# Fitting a minibinder to a Rothia scramblase

How does a helix grip a surface that offers mostly small side chains and bare backbone? This site on a scramblase from Rothia is made of strand edges and loops, rich in alanine and glycine, with a few larger hydrophobic and charged groups. A binder has to cover the greasy parts while finding partners for the polar atoms it buries.

The target sequence, which may be one domain of the protein: MNEHYNLPALLTENSLIFQQTSGFMSNDFQIQNSAEQVLGDFVTQGDGLSRMVMGSRNFDLIGADGLVYLKLNDEITFGRDRFEIYSGNGERLASVVQNIALFSTKVTVEMAQGLILTLQGSPLKFDFDILAGTHRAAAVSRAWAGMGKGLMGRSRYNIELDPGAPPEIRLAIFGTVLALDLIRAKASKN

The starting 94-residue minibinder: EDEEDREVDRLLREARRRYDNGWIRAIIEQYRSYLDEYRRRRRRGRRRRRDDDYLLRYLELLLRSLATAIRRVLGGGSDPFLERFLSFVERFLR

A model of the two together, with the target as the first chain:
């Protein structure tokens, strides 16, 4: 029975790797499966001068098929970071909201359809679960980027998704992991 | 008002029983939490507050999300319970 039509491996594989591949002045990531086949790329948008001066960042997730699946916008807000996640056709999917608290950083994902996801664990150390209430939507962990492949010092994250997670949740999780890397990079420069 | 409260409670319990699914459970738990908060605020004051409007919006969104989650369990189809639930949602949102 050949059912399924048109959902790419990017939206159906449950064990994924985010591999930083960025060169100078870029924070590009690839999304790979467990066999390290590339399923998609996060690519920074906008001209280099604007990024240097303005500080704002826009990212597209481009699948292996060349289609844009997700757009991430870094919203400038006083006192906290907020990222907006849109579908490839511009429909809002979610917001990633960082709330700074004493001795911790709390991050939530506000889905456009009302559901709120929470991150439990150490988000900025990339050792956490993403929860919908008590239901685990995903587990995120940090991994070694591999030795001797010219990837020394690059970030690598494992993501294990609930097989029942719908596509919009999967996309929101992908945007959330990128947003956390951006938040971590900002904290490192301080 | 009491009748609607009892009806929604029955529908949510039945949805949870029929479709034992973590996503459905999560939506129901968040709906109950916002509903309890909305009822507490209404009991404390007679005046309508701006904060109550966002709670009503979240309740509407969560009911629609629950219907979507049930339909996904049904493979995009329907059953008699989902039809009753959708009928309730239409009445609630009027």
């Amino acid at each position: 029975m050949n059912e399924h039509y048109n959902l790419p491996a990017l939206l159906t594989e449950n064990s994924l790797i985010f591999q930083q591949t960025s060169g100078f002045m870029s924070n590009d990531f690839q999304i790979q499966n467990s066999a390290e086949q590339v399923l998609g790329d996060f690519v920074t948008q906008g001209d280099g001068l604007s990024r240097m001066v303005m500080g704002s960042r826009n990212f597209d997730l481009i699948g292996a098929d060349g289609l844009v699946y997700l757009k991430l916008n870094d919203e400038i807000t006083f006192g906290r970071d907020r990222f907006e996640i849109y579908s490839g056709n511009g429909e809002r999917l979610a917001s990633v909201v960082q709330n700074i608290a004493l001795f911790s950083t709390k991050v939530t994902v506000e889905m456009a359809q009302g559901l709120i996801l929470t991150l439990q664990g150490s988000p900025l150390k990339f050792d956490f679960d993403i929860l919908a209430g008590t239901h685990r939507a995903a587990a995120v962990s940090r991994a070694w980027a591999g030795m001797g492949k010219g990837l020394m010092g690059r970030s690598r994250y494992n993501i294990e998704l609930d097989p029942g997670a719908p596509p919009e949740i999967r996309l929101a999780i992908f945007g959330t992991v990128l947003a956390l890397d951006l938040i971590r990079a900002k904290a490192s420069k301080n | 008002e009491d009748e609607e409260d009892r009806e929604v409670d029955r529908l949510l319990r039945e949805a949870r029983r029929r479709y034992d699914n973590g996503w459905i459970r999560a939506i129901i738990e968040q709906y109950r939490s916002y509903l309890d908060e909305y009822r507490r605020r209404r009991r404390r004051g007679r005046r309508r507050r701006r904060d109550d409007d966002y709670l009503l919006r979240y309740l509407e969104l969560l009911l629609r999300s629950l219907a979507t989650a049930i339909r996904r369990v049904l493979g995009g189809g329907s059953d008699p319970f989902l039809e009753r639930f959708l009928s309730f949602v239409e009445r609630f949102l009027r």

Every structure and outcome here comes from computation, and none has been confirmed by experiment.

The binder meets the target with its second and third helices. On helix 2, Trp23 lies among the target's Leu115, Ala132, His135, Ala137, Ala165, Pro166 and Ile169, while Ala26 touches Ala132 and Gln30 hydrogen-bonds to the Ile116 backbone. On helix 3, Leu61 and Leu62 cover the target's Gly114, Ser65 bonds to its Gln113 backbone, and Arg72 forms a salt bridge with its Glu168.

Each round mutates the parent, meaning the best design so far. Mutations always refer to binder residues.

## Round 1: A26L

True or false: A26L weakens predicted binding?

Result: True, by a large margin. The parent's Ala26 rests against the target's Ala132, but with leucine the model finds no reliable binding arrangement. The likely reason is a gap that fits a methyl group and little more.

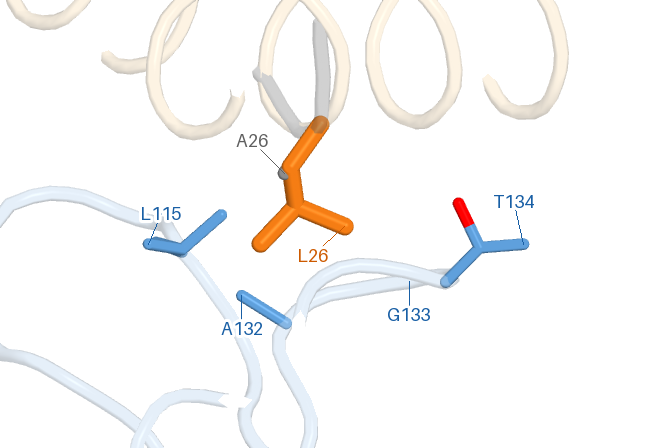
A26L overlaid on the parent's pose near the target's Leu115 and Ala132, with the old side chain gray, the new one orange and target residues blue. Each close-up shows one of several predicted models, with close polar atoms joined by dashes; the discussion ignores those that don't recur across predictions.

## Round 2: I27L and S87R

Does pairing I27L with S87R hurt predicted binding?

Result: No, it helps, and this design becomes the parent. On helix 2, Ile27 only grazes the target's Leu115, whereas Leu27 settles against it. The binder's Gln30 also gains a hydrogen bond to the target's Gly114 backbone. Position 87, on helix 4, makes no lasting contact either way. Better hydrophobic fit is a plausible cause, though neither mutation is tested alone.

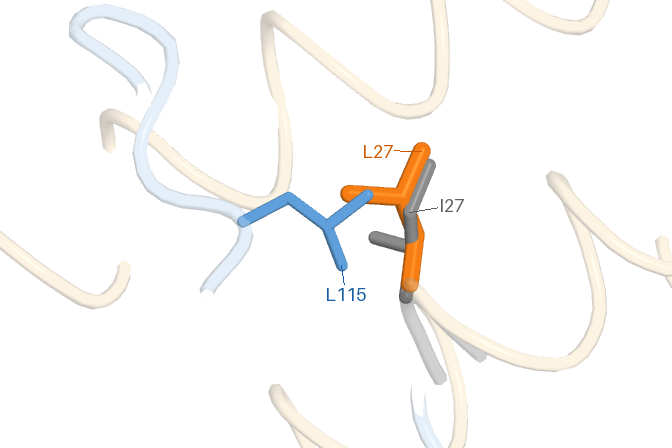
I27L beside the target's Leu115.

## Round 3: L62R

Is the L62R variant predicted to be the better binder?

Result: No, it is predicted to be much worse. Arginine still touches the target's Gly114 and adds a hydrogen bond to the Ala112 backbone. However, the binder's Gln30 and Tyr58 lose their bonds to Gly114, and Tyr58 stops packing there. A long, charged side chain seems to unsettle its neighbors.

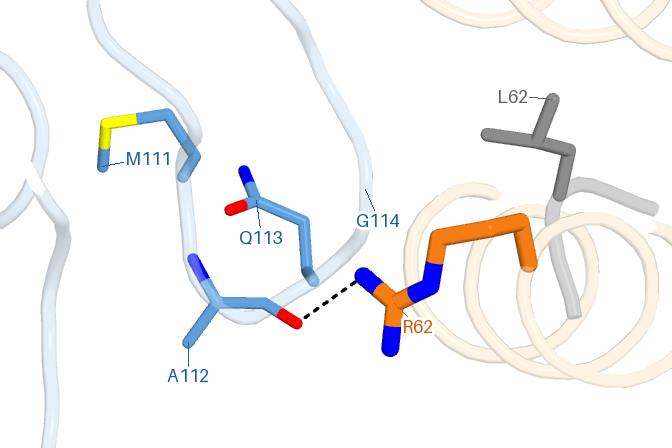
L62R near the target's Ala112 and Gly114, with the parent overlaid on the new pose.

## Round 4: Q30H

Does Q30H damage binding in the model?

Result: It does, severely. Gln30 packs against the target's Leu115 and Ile116 and bonds to the backbones of Gly114 and Ile116. With histidine, no dependable pose emerges. Glutamine's flexible amide can both donate and accept hydrogen bonds, in a geometry that a rigid ring probably cannot copy.

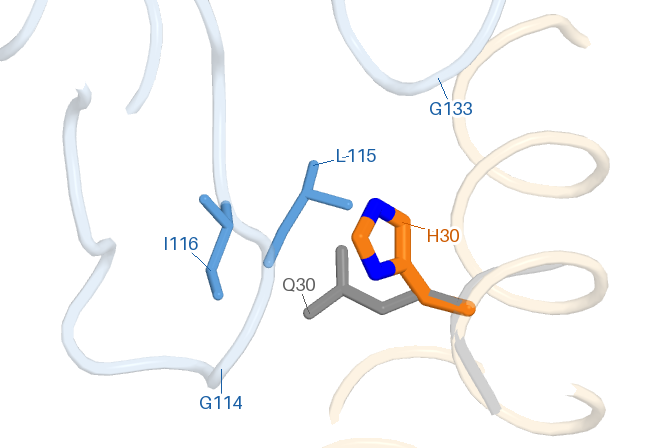
Q30H overlaid on the parent's pose beside the target's Gly114, Leu115 and Ile116.

## Round 5: Y58F and L61Y

True or false: Y58F with L61Y lowers predicted affinity?

Result: True, it falls sharply. In the parent's helix 3, Tyr58 bonds to the target's Gly114 backbone and Leu61 covers Gln113 and Gly114. The variant cannot be placed with confidence. It both removes a hydroxyl and adds a bulky ring, and either could be responsible.

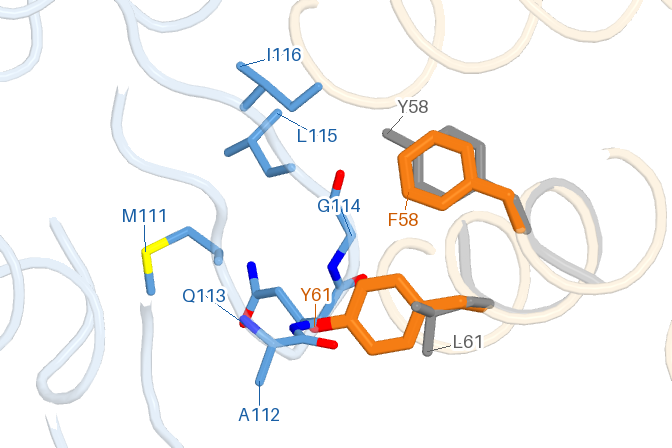
Y58F and L61Y overlaid on the parent's pose around the target's Gln113 and Gly114.

## Round 6: E29L

Does E29L hurt predicted binding?

Result: No, it is essentially unchanged, and the parent stays. Glu29, on helix 2, brushes the target's Gly133 and Thr134, while leucine brushes only Gly133. At this edge of the interface, a greasy side chain apparently finds little to bury.

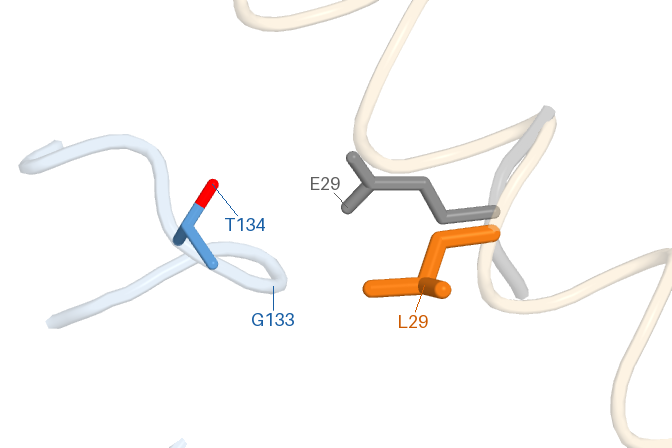
E29L near the target's Gly133 and Thr134.

## Round 7: W23Y and L61A

Is the variant with W23Y and L61A predicted to bind better?

Result: No, it is comparable, so the parent is kept. Tyr23 retains most of tryptophan's packing and its hydrogen bond to the target's Asp162, but gives up Leu115, Gly164 and the bond to His135. Ala61 loses the target's Gly114 and scarcely reaches Gln113. The two mutations could each be neutral, or they could cancel.

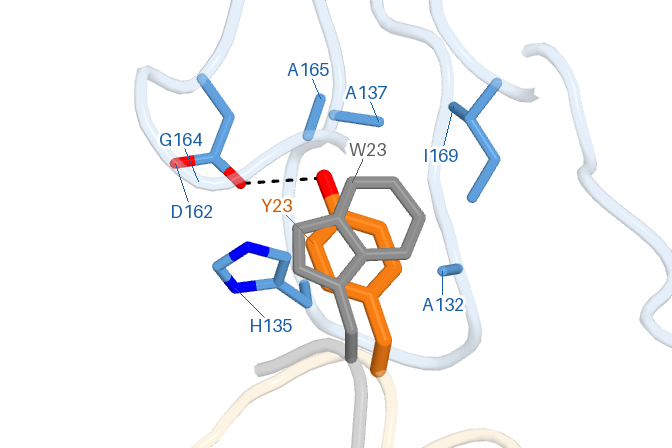
W23Y among the target's His135, Asp162 and Ile169.

## Round 8: A26V and E29V

Do A26V and E29V together damage modelled binding?

Result: They do, badly. No reliable pose replaces the parent's, in which Ala26 meets the target's Ala132 and Glu29 skims Gly133 and Thr134. Rounds 1 and 6 make crowding at position 26 the main suspect, although two valines may also destabilize the helix.

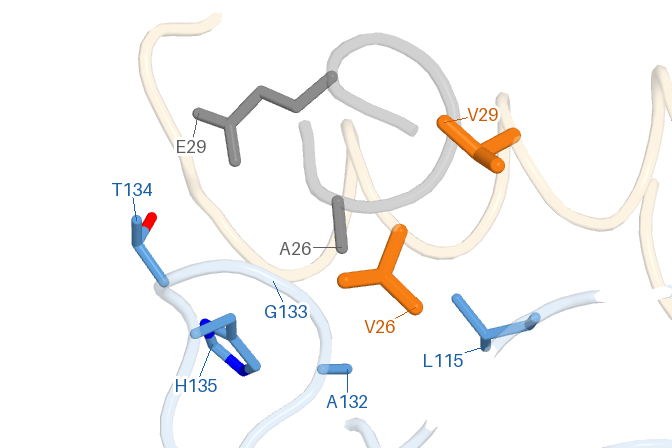
A26V and E29V near the target's Ala132, Gly133 and Thr134.

## Round 9: G22V and Y34F

True or false: G22V with Y34F makes a weaker predicted binder?

Result: True, it is weaker. Both sit on helix 2. Val22 presses on the target's His135, which glycine hardly touches, and the binder's Trp23 loses its hydrogen bond to that histidine. Position 34 only grazes the target's Ile116 with either ring. Added bulk at 22 may disturb the fit, but its effect is not isolated.

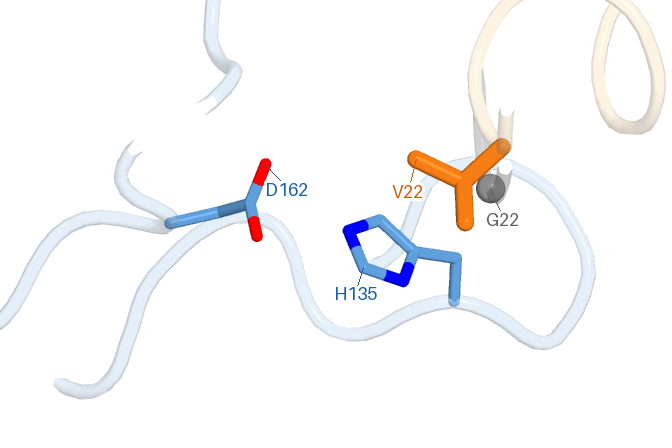
G22V beside the target's His135 and Asp162.

## Round 10: W23H

Does W23H hurt predicted binding?

Result: Yes, greatly. Trp23 spans a broad pocket and hydrogen-bonds to the target's His135, Asp162 and Gly164 backbone, while the histidine variant has no trustworthy pose. Its smaller, more polar ring probably fills too little of this largely hydrophobic space.

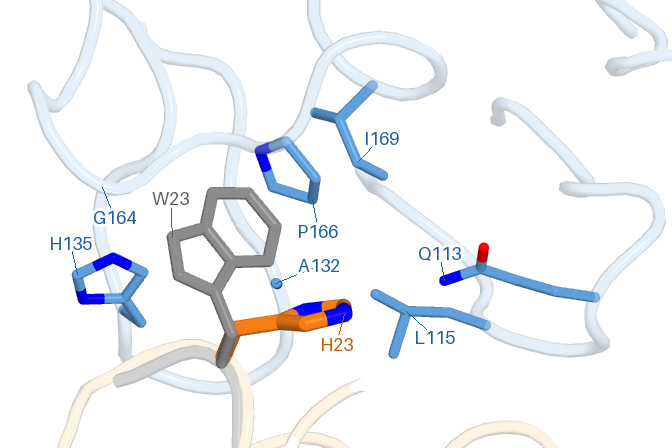
W23H overlaid on the parent's pose among the target's Leu115, His135, Pro166 and Ile169.

## Round 11: G22N and A26S

Is the variant with G22N and A26S expected to bind better?

Result: No, far worse. Asn22 packs against the target's His135, and Ser26 keeps the Ala132 contact while adding a bond to its backbone. Meanwhile, the binder's Trp23 loses both its Ala132 packing and its His135 bond. The new contacts seem to come at tryptophan's expense, though neither mutation can be singled out.

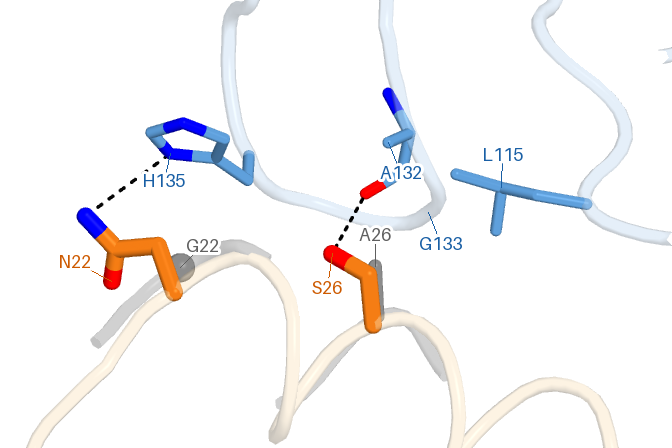
G22N and A26S near the target's Ala132 and His135.

## Round 12: G22H and Q30W

Does combining G22H with Q30W damage predicted binding?

Result: It does, heavily, leaving no credible pose. One ring replaces the glycine beside the target's His135, and another replaces the amide that bonds to Gly114 and Ile116. Earlier rounds suggest that either could be disruptive.

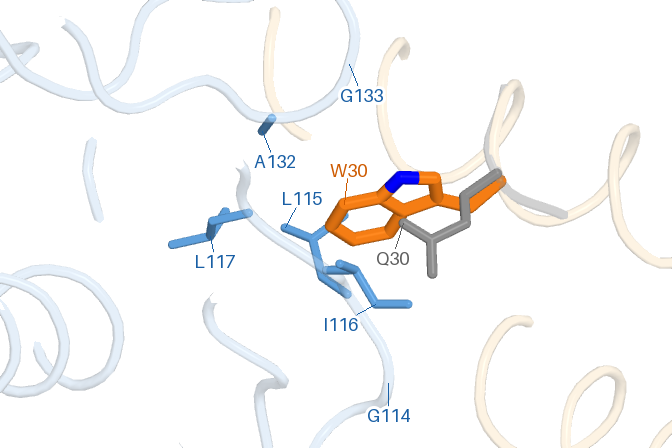
Q30W overlaid on the parent's pose near the target's Gly114, Leu115 and Ile116.

## Round 13: E29D and Y58M

True or false: E29D with Y58M weakens predicted binding?

Result: False, it barely shifts, and the parent stands. Asp29 has no lasting target contact, and Met58 trades tyrosine's packing and hydrogen bond for light touches on the target's Ala112 and Gly114. The binder's Gln30 and Leu61 also lose their Gly114 contacts. These losses don't explain the tie, but they suggest that the bonds to Gly114 are dispensable.

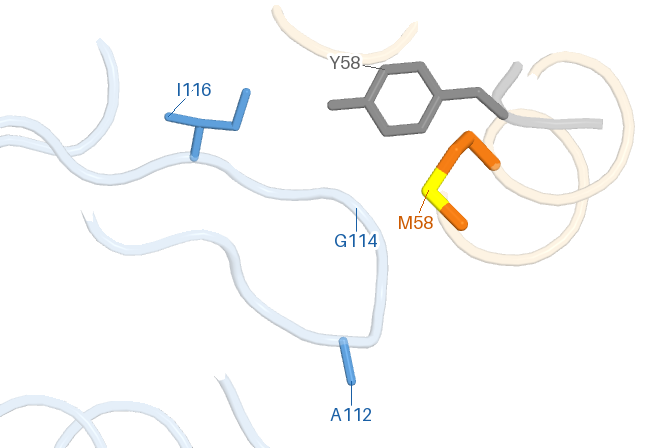
Y58M near the target's Ala112, Gly114 and Ile116.

## Round 14: L62K

Does L62K hurt binding in the model?

Result: Yes, a great deal. Lysine leaves the target's Gly114, bonds to the Ala112 backbone and brings its positive charge close to the target's Arg92. The binder's Leu61 loses its packing, and Gln30 its Gly114 bond. Repulsion may contribute, but the theme shared with L62R is a long cation apparently disrupting a hydrophobic contact.

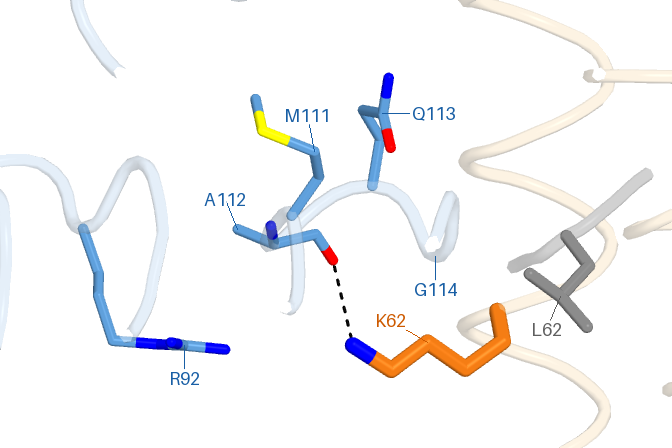
L62K near the target's Arg92, Ala112 and Gly114, with the parent overlaid on the new pose.

## Round 15: Q30Y

Is Q30Y predicted to give the better binder?

Result: No, a much poorer one, with no reliable pose. Tyrosine can form hydrogen bonds, but its hydroxyl sits at the far end of a stiff ring. Like histidine and tryptophan, it probably cannot match glutamine's fit along the target's Gly114 to Ile116 stretch.

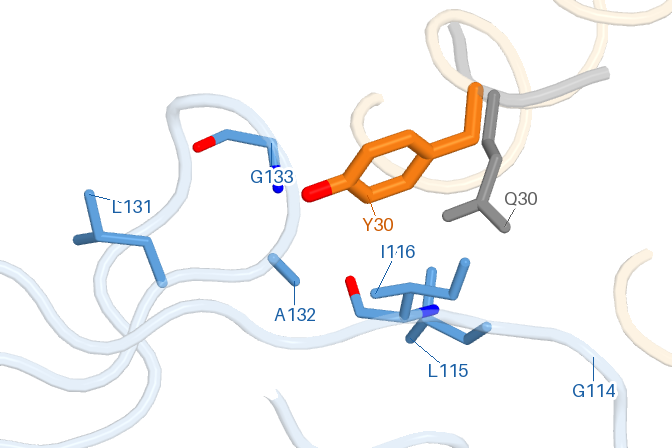
Q30Y overlaid on the parent's pose beside the target's Gly114, Leu115 and Ile116.

## Round 16: W23Y

Does W23Y on its own damage predicted binding?

Result: It doesn't; binding improves, and this becomes the parent. Tyr23 packs against the target's Ala132, His135, Ala137, Asp162, Ala165, Pro166 and Ile169, and hydrogen-bonds to Asp162. It drops tryptophan's Leu115 and Gly164 contacts and the His135 bond, so that bond is not essential. A hydroxyl-tipped ring may simply suit a greasy pocket with an acid at its edge. The gain also implies that L61A offset a benefit in round 7.

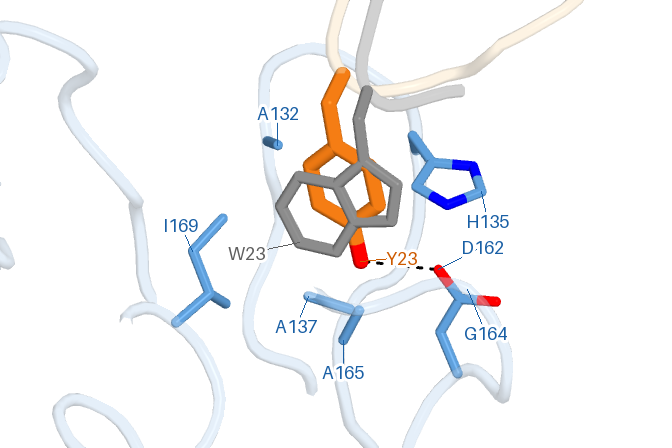
W23Y with the target's Ala132, His135, Asp162 and Ile169.

## Round 17: L61A and R72H

True or false: L61A with R72H reduces predicted affinity?

Result: True, steeply. Ala61 again loses leucine's packing on the target's Gln113 and Gly114. His72 still touches Pro166 but lacks the salt bridge to Glu168, as might be expected of a shorter, mostly neutral side chain. The binder's Tyr23 also loses the target's Ile169. Both mutations plausibly contribute.

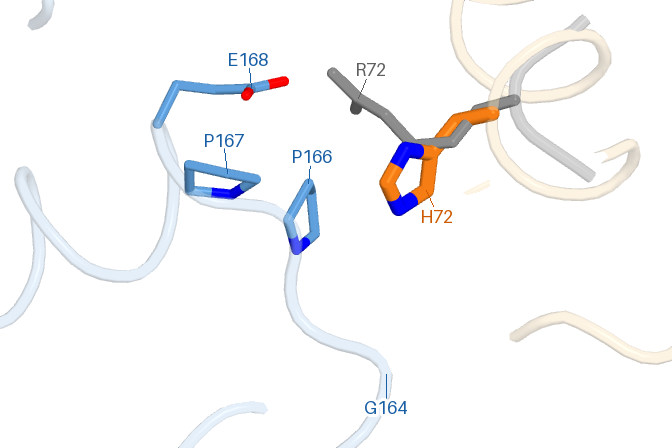
R72H near the target's Pro166 and Glu168.

## Round 18: V8A and Y58R

Does pairing V8A with Y58R hurt predicted binding?

Result: Yes, it does. Position 8, on helix 1, has no lasting target contact before or after. Arg58 reproduces tyrosine's packing and hydrogen bond at the target's Gly114, while the binder's Gln30 loses its own bond there. That same loss is tolerated in round 13, so the contacts leave this drop unexplained.

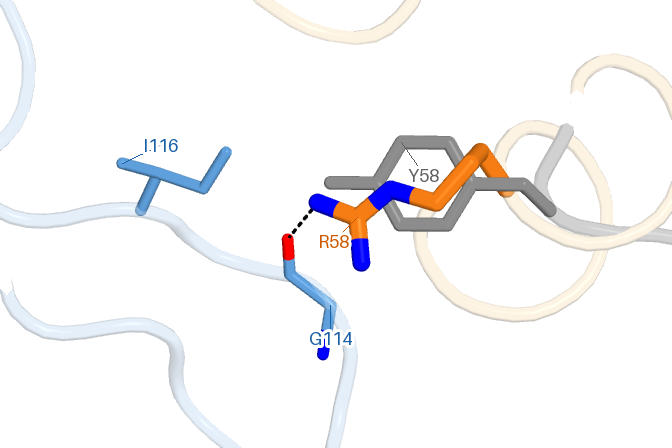
Y58R beside the target's Gly114 and Ile116.

## What this target wants

The best design comes from round 16 and carries W23Y, I27L and S87R. It has a confidently modelled interface and is predicted to bind better than the start.

Its sequence: EDEEDREVDRLLREARRRYDNGYIRALIEQYRSYLDEYRRRRRRGRRRRRDDDYLLRYLELLLRSLATAIRRVLGGGSDPFLERFLRFVERFLR

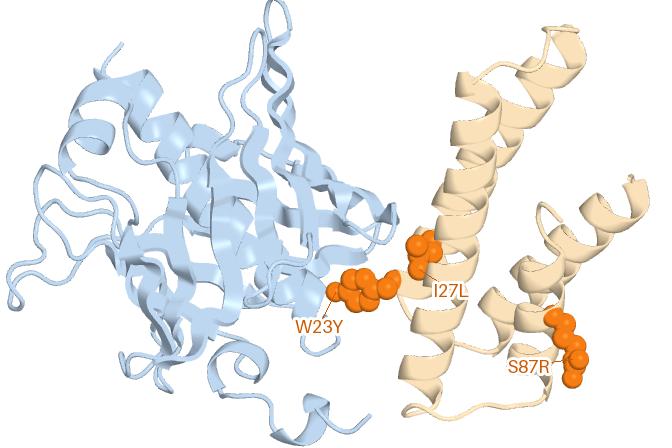
The final complex, with the target pale blue, the binder pale orange and the side chains that differ from the start as orange spheres.

On the binder's helix 2, the predictions favor a sizable aromatic at 23, with tyrosine ahead of tryptophan, filling the pocket and bonding to the target's Asp162. They favor a tiny alanine at 26 against Ala132 and glutamine at 30 along the backbone at Ile116. Leucine at 27 appears to suit Leu115, though its gain is shared with S87R.

On helix 3, they favor leucines at 61 and 62 over the target's Gly114 and, on paired evidence only, arginine at 72 beside Glu168. Ser65 supplies a backbone hydrogen bond but is never varied. Tyr58 is retained, although methionine is tolerated alongside E29D, and position 29 looks fairly permissive.

The predictions disfavor histidine at 23, bulk at 26, rings at 30 and positive charge at 62. Every variant that replaces Gly22 also fares worse, though always with a second mutation. Throughout, a new hydrogen bond appears to be worth little if it disturbs the packing around it.